# Editing an antibody against 8-oxo-dGTP diphosphatase

Our target is 8-oxo-dGTP diphosphatase from Acidobacteriaceae: MAKTHAPGPALRFVAAALIVRDKEVLIGQRRADQAMASLWEFPGGKIEPGESAQEALARELTEELGIQAEVGPAVTRIRHHYRHGGAVDLQFFAVRAFAGEINNQIYQQVRWVRLEDLPGYDFLAADRGLIRDLAAGKYL

We start from this antibody Fv, its heavy (HC) and light (LC) chains each numbered sequentially: VH: QVQLVQSGAEVKKPGASVKVSCETSGYTDTDRLVSWVRQAPGHGLEWMGWILFDEDYTNYAQKLQGRVTMTTDTSTSTAYMELRSLRSDDTAVYYCARKIPGAPPLAYWGQGTLVTVSS VL: DIQMTQSPSSVSASVGDRVTITCRASQGINNDVAWFQHKPGKAPKLLIYAASNLQSGVPSRFSGSGSGTDFTLTISSLQPEDFATYYCQQYRRSPGTFGQGTRLEIK

Predicted structure:
């Protein structure tokens, strides 16, 4: 007996932050021992049942980076379908202010990067179009 | 196993154009950046710009704006750098290069293409 | 643009010597420095990235250090194949500028 169906796209809802300082954004490098190892992403995480996207993002930024973020307006929303099944619905929010100091709890490293320099980093496939748009001066 | 193979040496007159090719292997959806660097005789390495494969997005050195065009042909996995309105100080060895996975430093380089501009 | 200033412009040394080359950035670049070896007729070869990380396949006699604005490449025991020109490059911000180079001559 085998599980013979590929699930239809398992859609995950994710909130992520464009944390902005002096025309730079904060990016994080995924750990070498996790899926999509060593690729770069924007901080954030899964929206849990009962949370708004903003609530989820604020929680995730506290857990991952130790900051209390002022979650700004939605910047854009991306739906990405992975080649091997599954999908993600990504909502990106501007974060222009936060209390506390960045204290990285989950990434190999974090970096402040000018928008125009983002294409030099290997981002998750879902972020590809956003990186191009940010480097071109859109959204921020 | 990243390989970059460049077109052969060229001799040009001032005012002409040159287009250097760089055939590469191993690019992916997340590793698509090709950089161009040159070295004039008696000078150091000079960054010229970069291009993303499968997109028309480029970033050029300010001093070369208006004279340089970088393109790609995904069907042949080839990046191109064209420099127009050549001057004698454009005589140089031109390199294409690819970064290490996960970070910007240029780890993989083509063999270089000598372009000589002489009157 | 961020300028990278290397020192010395050239150095002459014997096999077995310890050689130190420095690079100074015109503004803070964290550890976003790479070091390259370049021999005539050959492509540049990446030695060090992130100021101190040794690239795969590079002999352990090469090392790097520094952060902020001041960076150093060290060859602990010079070998005959090490004569070359050495460049630092910052990759913190576009354009990714190179230092002017340090020519290492082996006696």
């Amino acid at each position: 007996m085998a599980k013979t169906h590929a699930p239809g796209p398992a859609l995950r809802f994710v909130a992520a932050a464009l944390i902005v300082r002096d025309k730079e954004v904060l990016i994080g490098q995924r750990r070498a021992d996790q899926a999509m190892a060593s690729l770069w992403e924007f901080p954030g995480g899964k929206i849990e049942p009962g949370e708004s996207a903003q609530e989820a993002l604020a929680r995730e930024l506290t857990e991952e980076l130790g900051i209390q973020a002022e979650v700004g307006p939605a910047v854009t929303r991306i739906r990405h379908h992975y080649r091997h099944g599954g999908a993600v619905d990504l909502q990106f929010f501007a974060v222009r202010a936060f209390a506390g100091e960045i204290n990285n709890q989950i990434y190999q490293q974090v970096r402040w990067v000018r928008l125009e320099d983002l294409p030099g980093y290997d981002f998750l496939a879902a972020d590809r179009g956003l990186i191009r748009d940010l480097a071109a001066g859109k959204y921020l | 196993q990243v390989q970059l193979v460049q077109s052969g040496a060229e001799v040009k007159k001032p005012g002409a154009s040159v287009k250097v090719s760089c055939e590469t292997s191993g690019y992916t959806d997340t590793d698509r950046l090709v950089s161009w660097v040159r070295q004039a005789p008696g000078h150091g390495l000079e960054w010229m710009g970069w291009i993303l494969f499968d997109e028309d997005y480029t970033n050029y050195a300010q001093k070369l704006q208006g004279r340089v065009t970088m393109t790609t042909d995904t069907s042949t996995s080839t990046a191109y750098m064209e420099l127009r309105s050549l001057r004698s100080d454009d005589t140089a060895v031109y390199y294409c290069a690819r970064k290490i996975p996960g970070a910007p430093p240029l780890a993989y380089w083509g063999q270089g293409t000598l372009v000589t501009v002489s009157s | 643009d961020i300028q990278m200033t290397q020192s010395p412009s050239s150095v002459s040394a014997s096999v077995g010597d310890r050689v130190t080359i420095t690079c100074r950035a015109s503004q803070g670049i964290n550890n976003d420095v790479a070091w390259f070896q370049h021999k005539p007729g050959k492509a540049p070869k990446l030695l060090i990235y992130a100021a101190s990380n040794l690239q795969s396949g590079v002999p352990s006699r090469f090392s790097g250090s520094g952060s902020g604005t001041d960076f150093t490449l060290t060859i602990s025991s010079l070998q005959p194949e090490d004569f070359a020109t050495y460049y630092c490059q910052q990759y913190r911000r576009s354009p990714g500028t190179f230092g002017q180079g340090t020519r290492l001559e082996i006696k």

Every structure and every effect on binding you'll hear about is computed, not measured.

## Round 1

We begin with HC L33->V / LC S94->F. The CDR-H1 leucine grazes target P119 and G120, while the CDR-L3 serine hydrogen-bonds to target D117 through backbone and side chain.

With both in place, predicted binding is far weaker than for the starting design. No reliable pose emerges, and we can't apportion the blame.

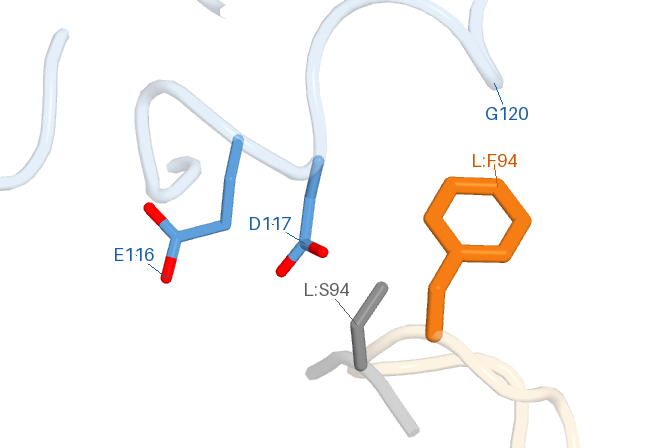
LC S94->F near target E116, D117 and G120, with the old side chain gray, the new one orange and target residues blue. Dashes in these pictures mark polar contacts in a single prediction; the text counts only contacts that most of the models share.

## Round 2

Next comes HC D56->H / HC P104->A. The CDR-H2 aspartate salt-bridges to target R132, and the CDR-H3 proline rests against target Y121.

The pair seems to hurt predicted binding, and the pose is uncertain. Losing either the charge or the ring could be responsible.

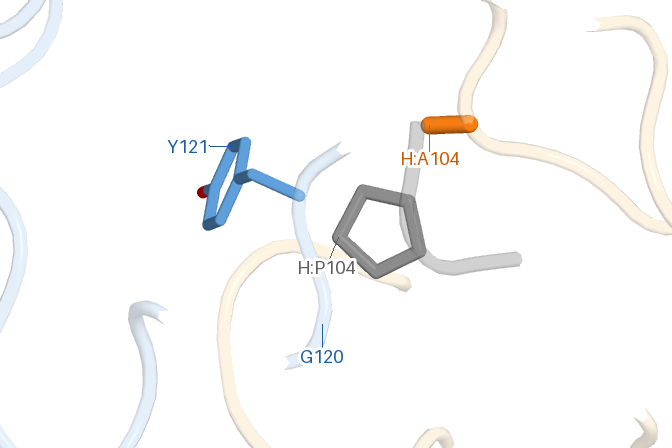
HC P104->A beside target G120 and Y121.

## Round 3

Now take LC D32->Q, in CDR-L1, where the aspartate forms a salt bridge with target R111.

The edit appears beneficial to predicted binding, giving us a new incumbent. Glutamine lies against R111 and hydrogen-bonds to target Y121, while LC N31 gains a hydrogen bond to R111. The longer, neutral amide's reach may outweigh the lost charge pair.

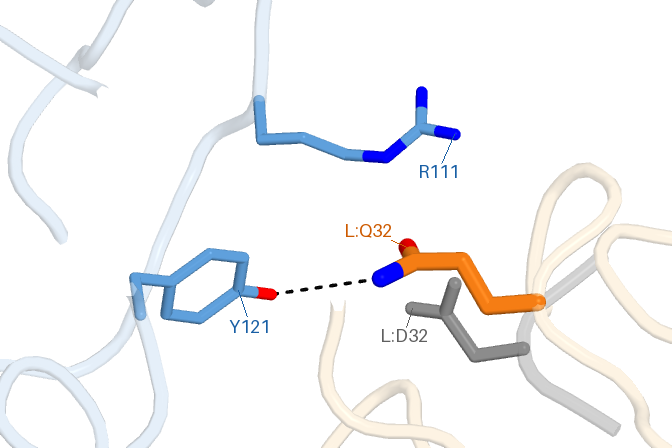
LC D32->Q with target R111 and Y121.

## Round 4

Here we have HC T30->E / LC Q32->D. The CDR-H1 threonine sits against target A125, and the glutamine engages target R111 and Y121.

In the prediction, this greatly destabilizes the complex, leaving no trustworthy pose. Restoring the aspartate probably costs something, but we can't yet separate the edits.

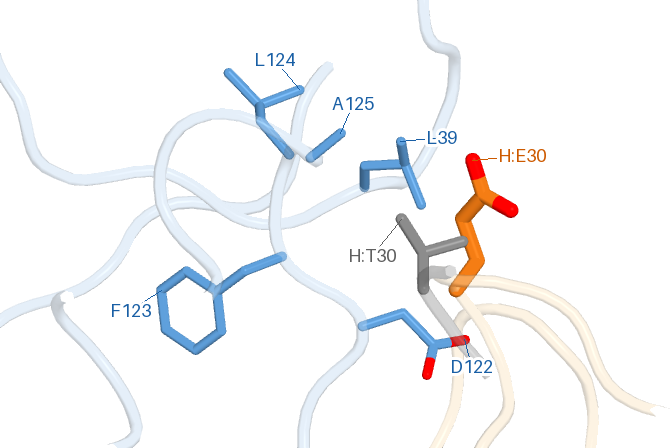
HC T30->E, overlaid on the earlier pose, near target L39 and D122 to A125.

## Round 5

Consider HC L33->M alone. This leucine only brushes target P119 and G120.

Following the edit, predicted binding is sharply reduced, with no dependable pose. Such light contacts don't explain that; perhaps leucine supports the surrounding loops.

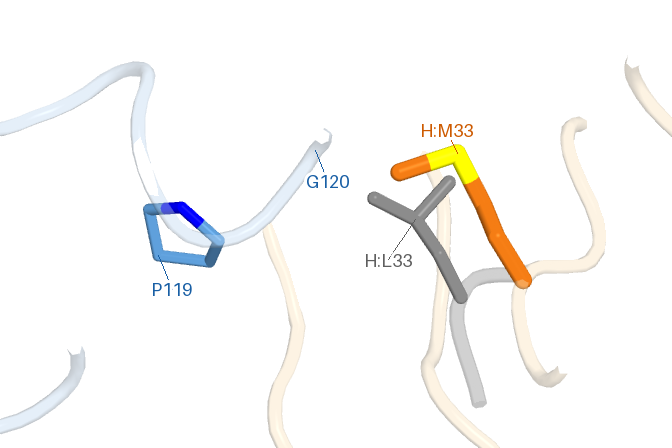
HC L33->M beside target P119 and G120.

## Round 6

We turn to LC S94->R, replacing the serine that hydrogen-bonds to target D117.

The predicted outcome is a steep decline, and the binder cannot be placed confidently. You might expect arginine to suit an aspartate, but this spot may need a short hydrogen-bond donor.

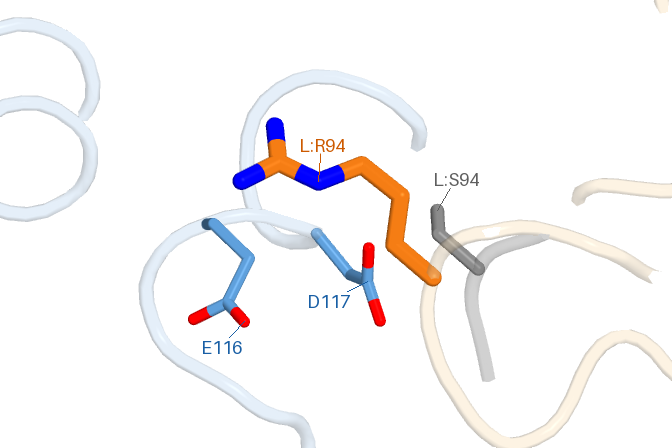
LC S94->R near target E116 and D117.

## Round 7

Now HC T30->E comes by itself, changing the threonine that touches target A125.

With glutamate in place, predicted binding is far weaker than for the incumbent, and the pose is unresolved. This edit alone could account for round 4. A long, charged side chain probably fits poorly against this nonpolar patch.

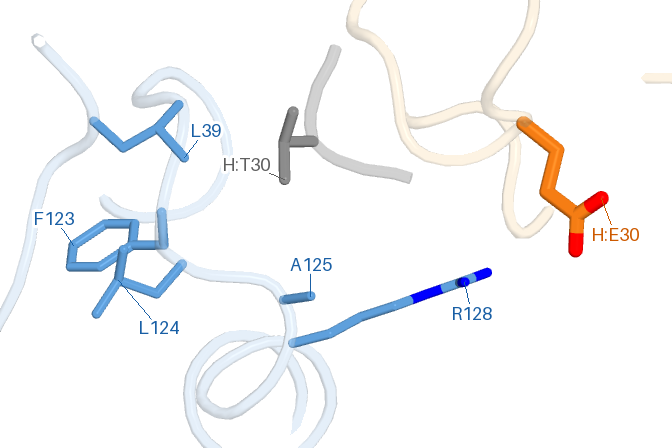
HC T30->E, overlaid on the earlier pose, near target L39, F123, L124, A125 and R128.

## Round 8

In CDR-H2, HC W50->K replaces a tryptophan lying against target P119.

The change seems to hurt predicted binding badly, and no convincing pose is found. Aromatic rings stack well on proline, and a flexible, charged lysine presumably can't supply that surface.

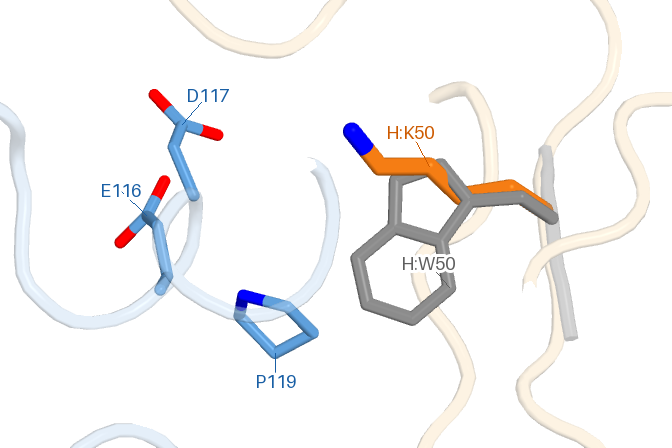
HC W50->K, overlaid on the earlier pose, near target E116, D117 and P119.

## Round 9

With LC S94->A, we remove just the hydroxyl that bonds to target D117.

This appears highly detrimental to predicted binding, again without a reliable pose. Alanine is hardly too bulky, so the hydroxyl itself probably matters.

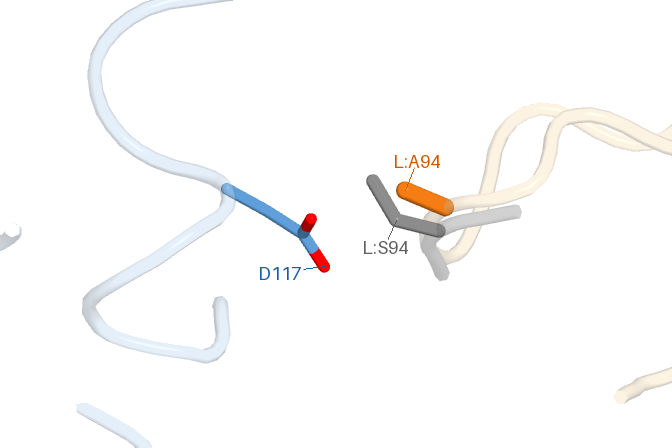
LC S94->A beside target D117.

## Round 10

Let's look at HC P104->Q / LC S94->T. The proline contacts target Y121, and the serine bonds to target D117.

Together they are predicted to stabilize the complex, and this becomes the incumbent. Threonine preserves the bonding to D117, consistent with a need for a small hydroxyl side chain. Glutamine stays against Y121 and adds a hydrogen bond to target R111.

Meanwhile, LC N31 loses its bond to R111, HC L52 leaves target P119, and HC K99 leaves target G120. Neither edit can claim the gain alone.

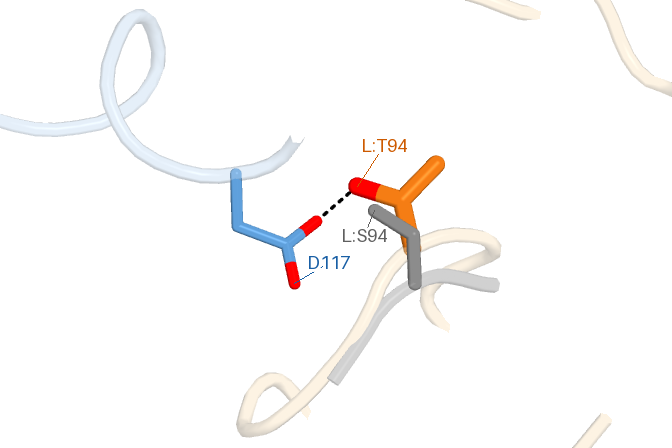
LC S94->T beside target D117.

## Round 11

Next is HC T30->I. In the incumbent, this threonine nestles against target L39, L124 and A125.

Following the edit, predicted binding is greatly reduced, and the pose becomes uncertain. Isoleucine looks natural for a nonpolar patch, yet it fares like glutamate. Both are larger than threonine and lack its hydroxyl, so either feature may matter.

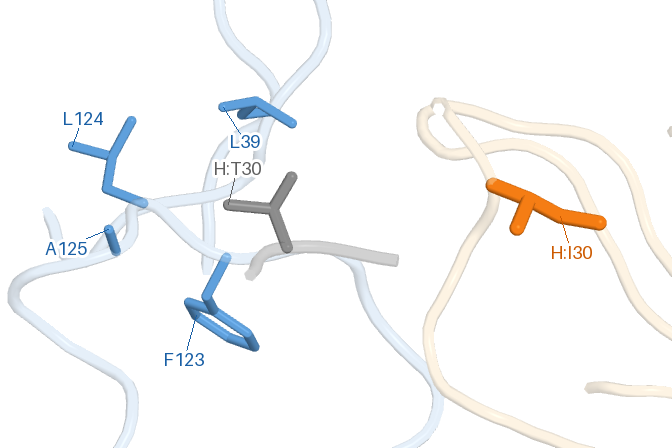
HC T30->I, overlaid on the earlier pose, near target L39, F123, L124 and A125.

## Round 12

Back in CDR-H2, HC Y57->I replaces a tyrosine touching target P119, R132 and A135.

The predicted outcome is an improvement, and we carry it forward. Isoleucine gives up A135 but keeps P119 and R132, and HC L52 regains its contact with P119. The smaller side chain may let the loop settle closer.

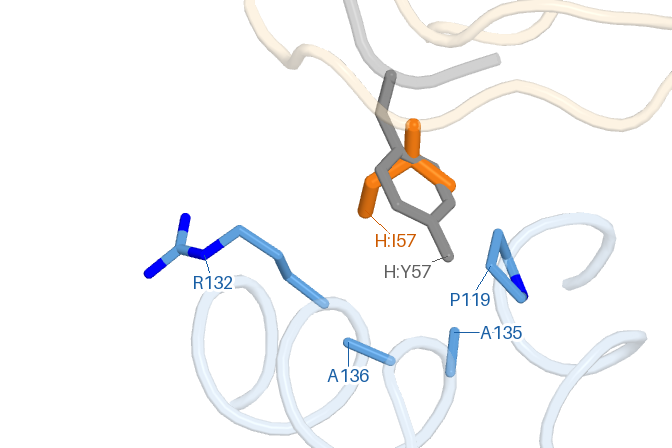
HC Y57->I among target P119, R132, A135 and A136.

## Round 13

Now consider HC I57->Y / HC P101->L. The isoleucine contacts target P119 and R132, while the CDR-H3 proline skims target D122.

With these in place, predicted binding is weaker than for the incumbent. Tyrosine trades R132 for target A135, and leucine reaches target L39 and D122. HC D29 and HC E55 lose their salt bridges to target R128, and HC L52 loses P119. Undoing round 12 may explain the decline, so leucine's share is unclear.

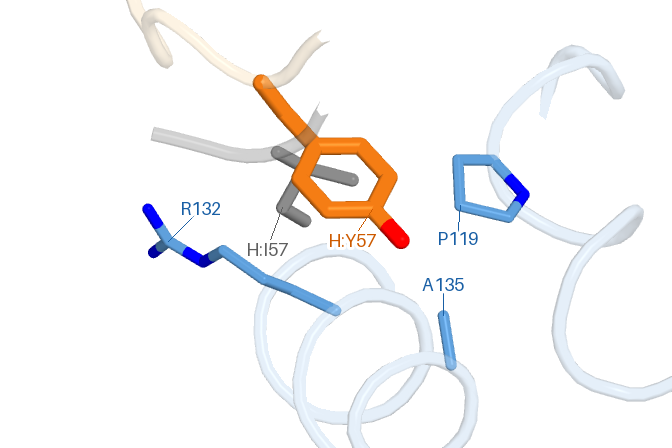
HC I57->Y with target P119, R132 and A135.

## Round 14

We revisit LC Q32->D on its own. The glutamine leans on target R111 and hydrogen-bonds to target Y121.

The change seems to hurt predicted binding. The R111 salt bridge returns, but the Y121 bond goes, as does the backbone bond from HC G102 to target W40. As in round 3, reach appears more valuable than charge.

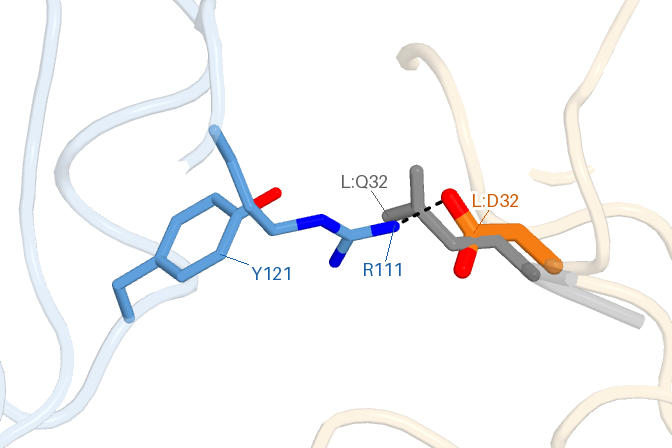
LC Q32->D with target R111 and Y121.

## Round 15

Take HC P101->L / LC Q32->D. The proline lightly touches target D122, and the glutamine engages target R111 and Y121.

The combination appears strongly detrimental to predicted binding. Leucine contacts target L39 and D122, and aspartate pairs with R111, but HC Q104 loses the hydrogen bond it makes to Y121 in the incumbent. The drop exceeds round 14's, suggesting leucine adds a cost, perhaps because proline holds CDR-H3 in shape.

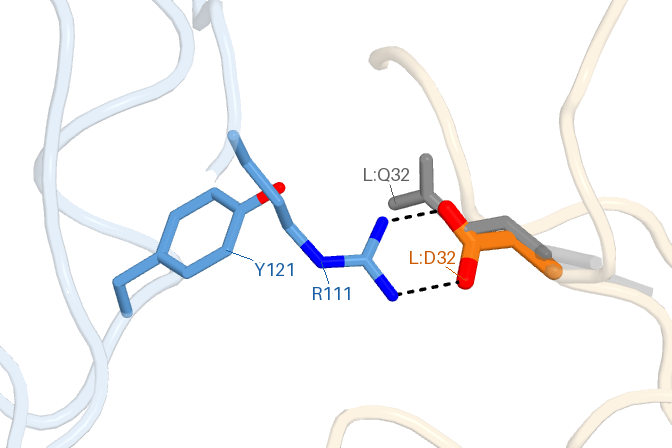
LC Q32->D beside target R111 and Y121.

## What this target wants

Our best design is the one from round 12, carrying HC Y57->I / HC P104->Q / LC D32->Q / LC S94->T. Its predicted binding is far better than the start's, though the modelled interface is only moderately confident.

Here is its sequence: VH: QVQLVQSGAEVKKPGASVKVSCETSGYTDTDRLVSWVRQAPGHGLEWMGWILFDEDITNYAQKLQGRVTMTTDTSTSTAYMELRSLRSDDTAVYYCARKIPGAQPLAYWGQGTLVTVSS VL: DIQMTQSPSSVSASVGDRVTITCRASQGINNQVAWFQHKPGKAPKLLIYAASNLQSGVPSRFSGSGSGTDFTLTISSLQPEDFATYYCQQYRRTPGTFGQGTRLEIK

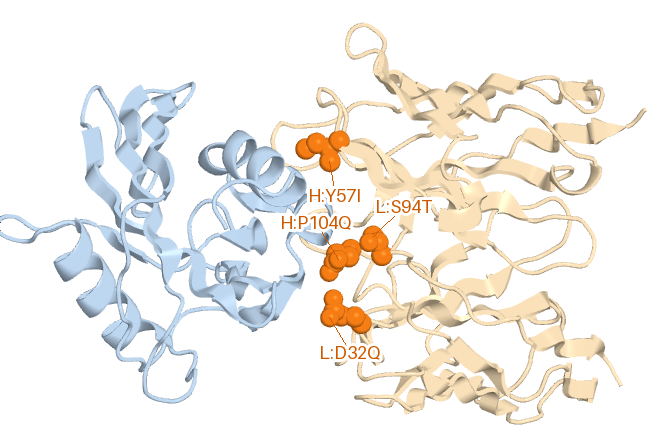
The whole final complex, target pale blue and binder pale orange, with side chains that differ from the start as orange spheres.

So what do the predictions favor? Around target P119 and G120, they favor nonpolar packing: aromatic HC W50, with aliphatic HC L33, HC L52 and HC I57. Target D117 wants a small hydroxyl side chain at LC 94, and the patch of target L39, L124 and A125 prefers threonine at HC 30. Target R111 and Y121 suit glutamine at LC 32, and possibly at HC 104, which only changed alongside another edit.

Charge pairs complete the modelled interface, though none of these was probed directly. HC D29, HC D54 and HC E55 meet target R128, with HC E55 also reaching R132. HC K99 meets target D122, and LC R92 and LC R93 meet target E24.

The predictions argue against enlarging HC T30, dropping the hydroxyl at LC 94, or putting methionine at HC 33, lysine at HC 50 or leucine at HC 101. They also argue against aspartate at LC 32, however attractive its salt bridge looks.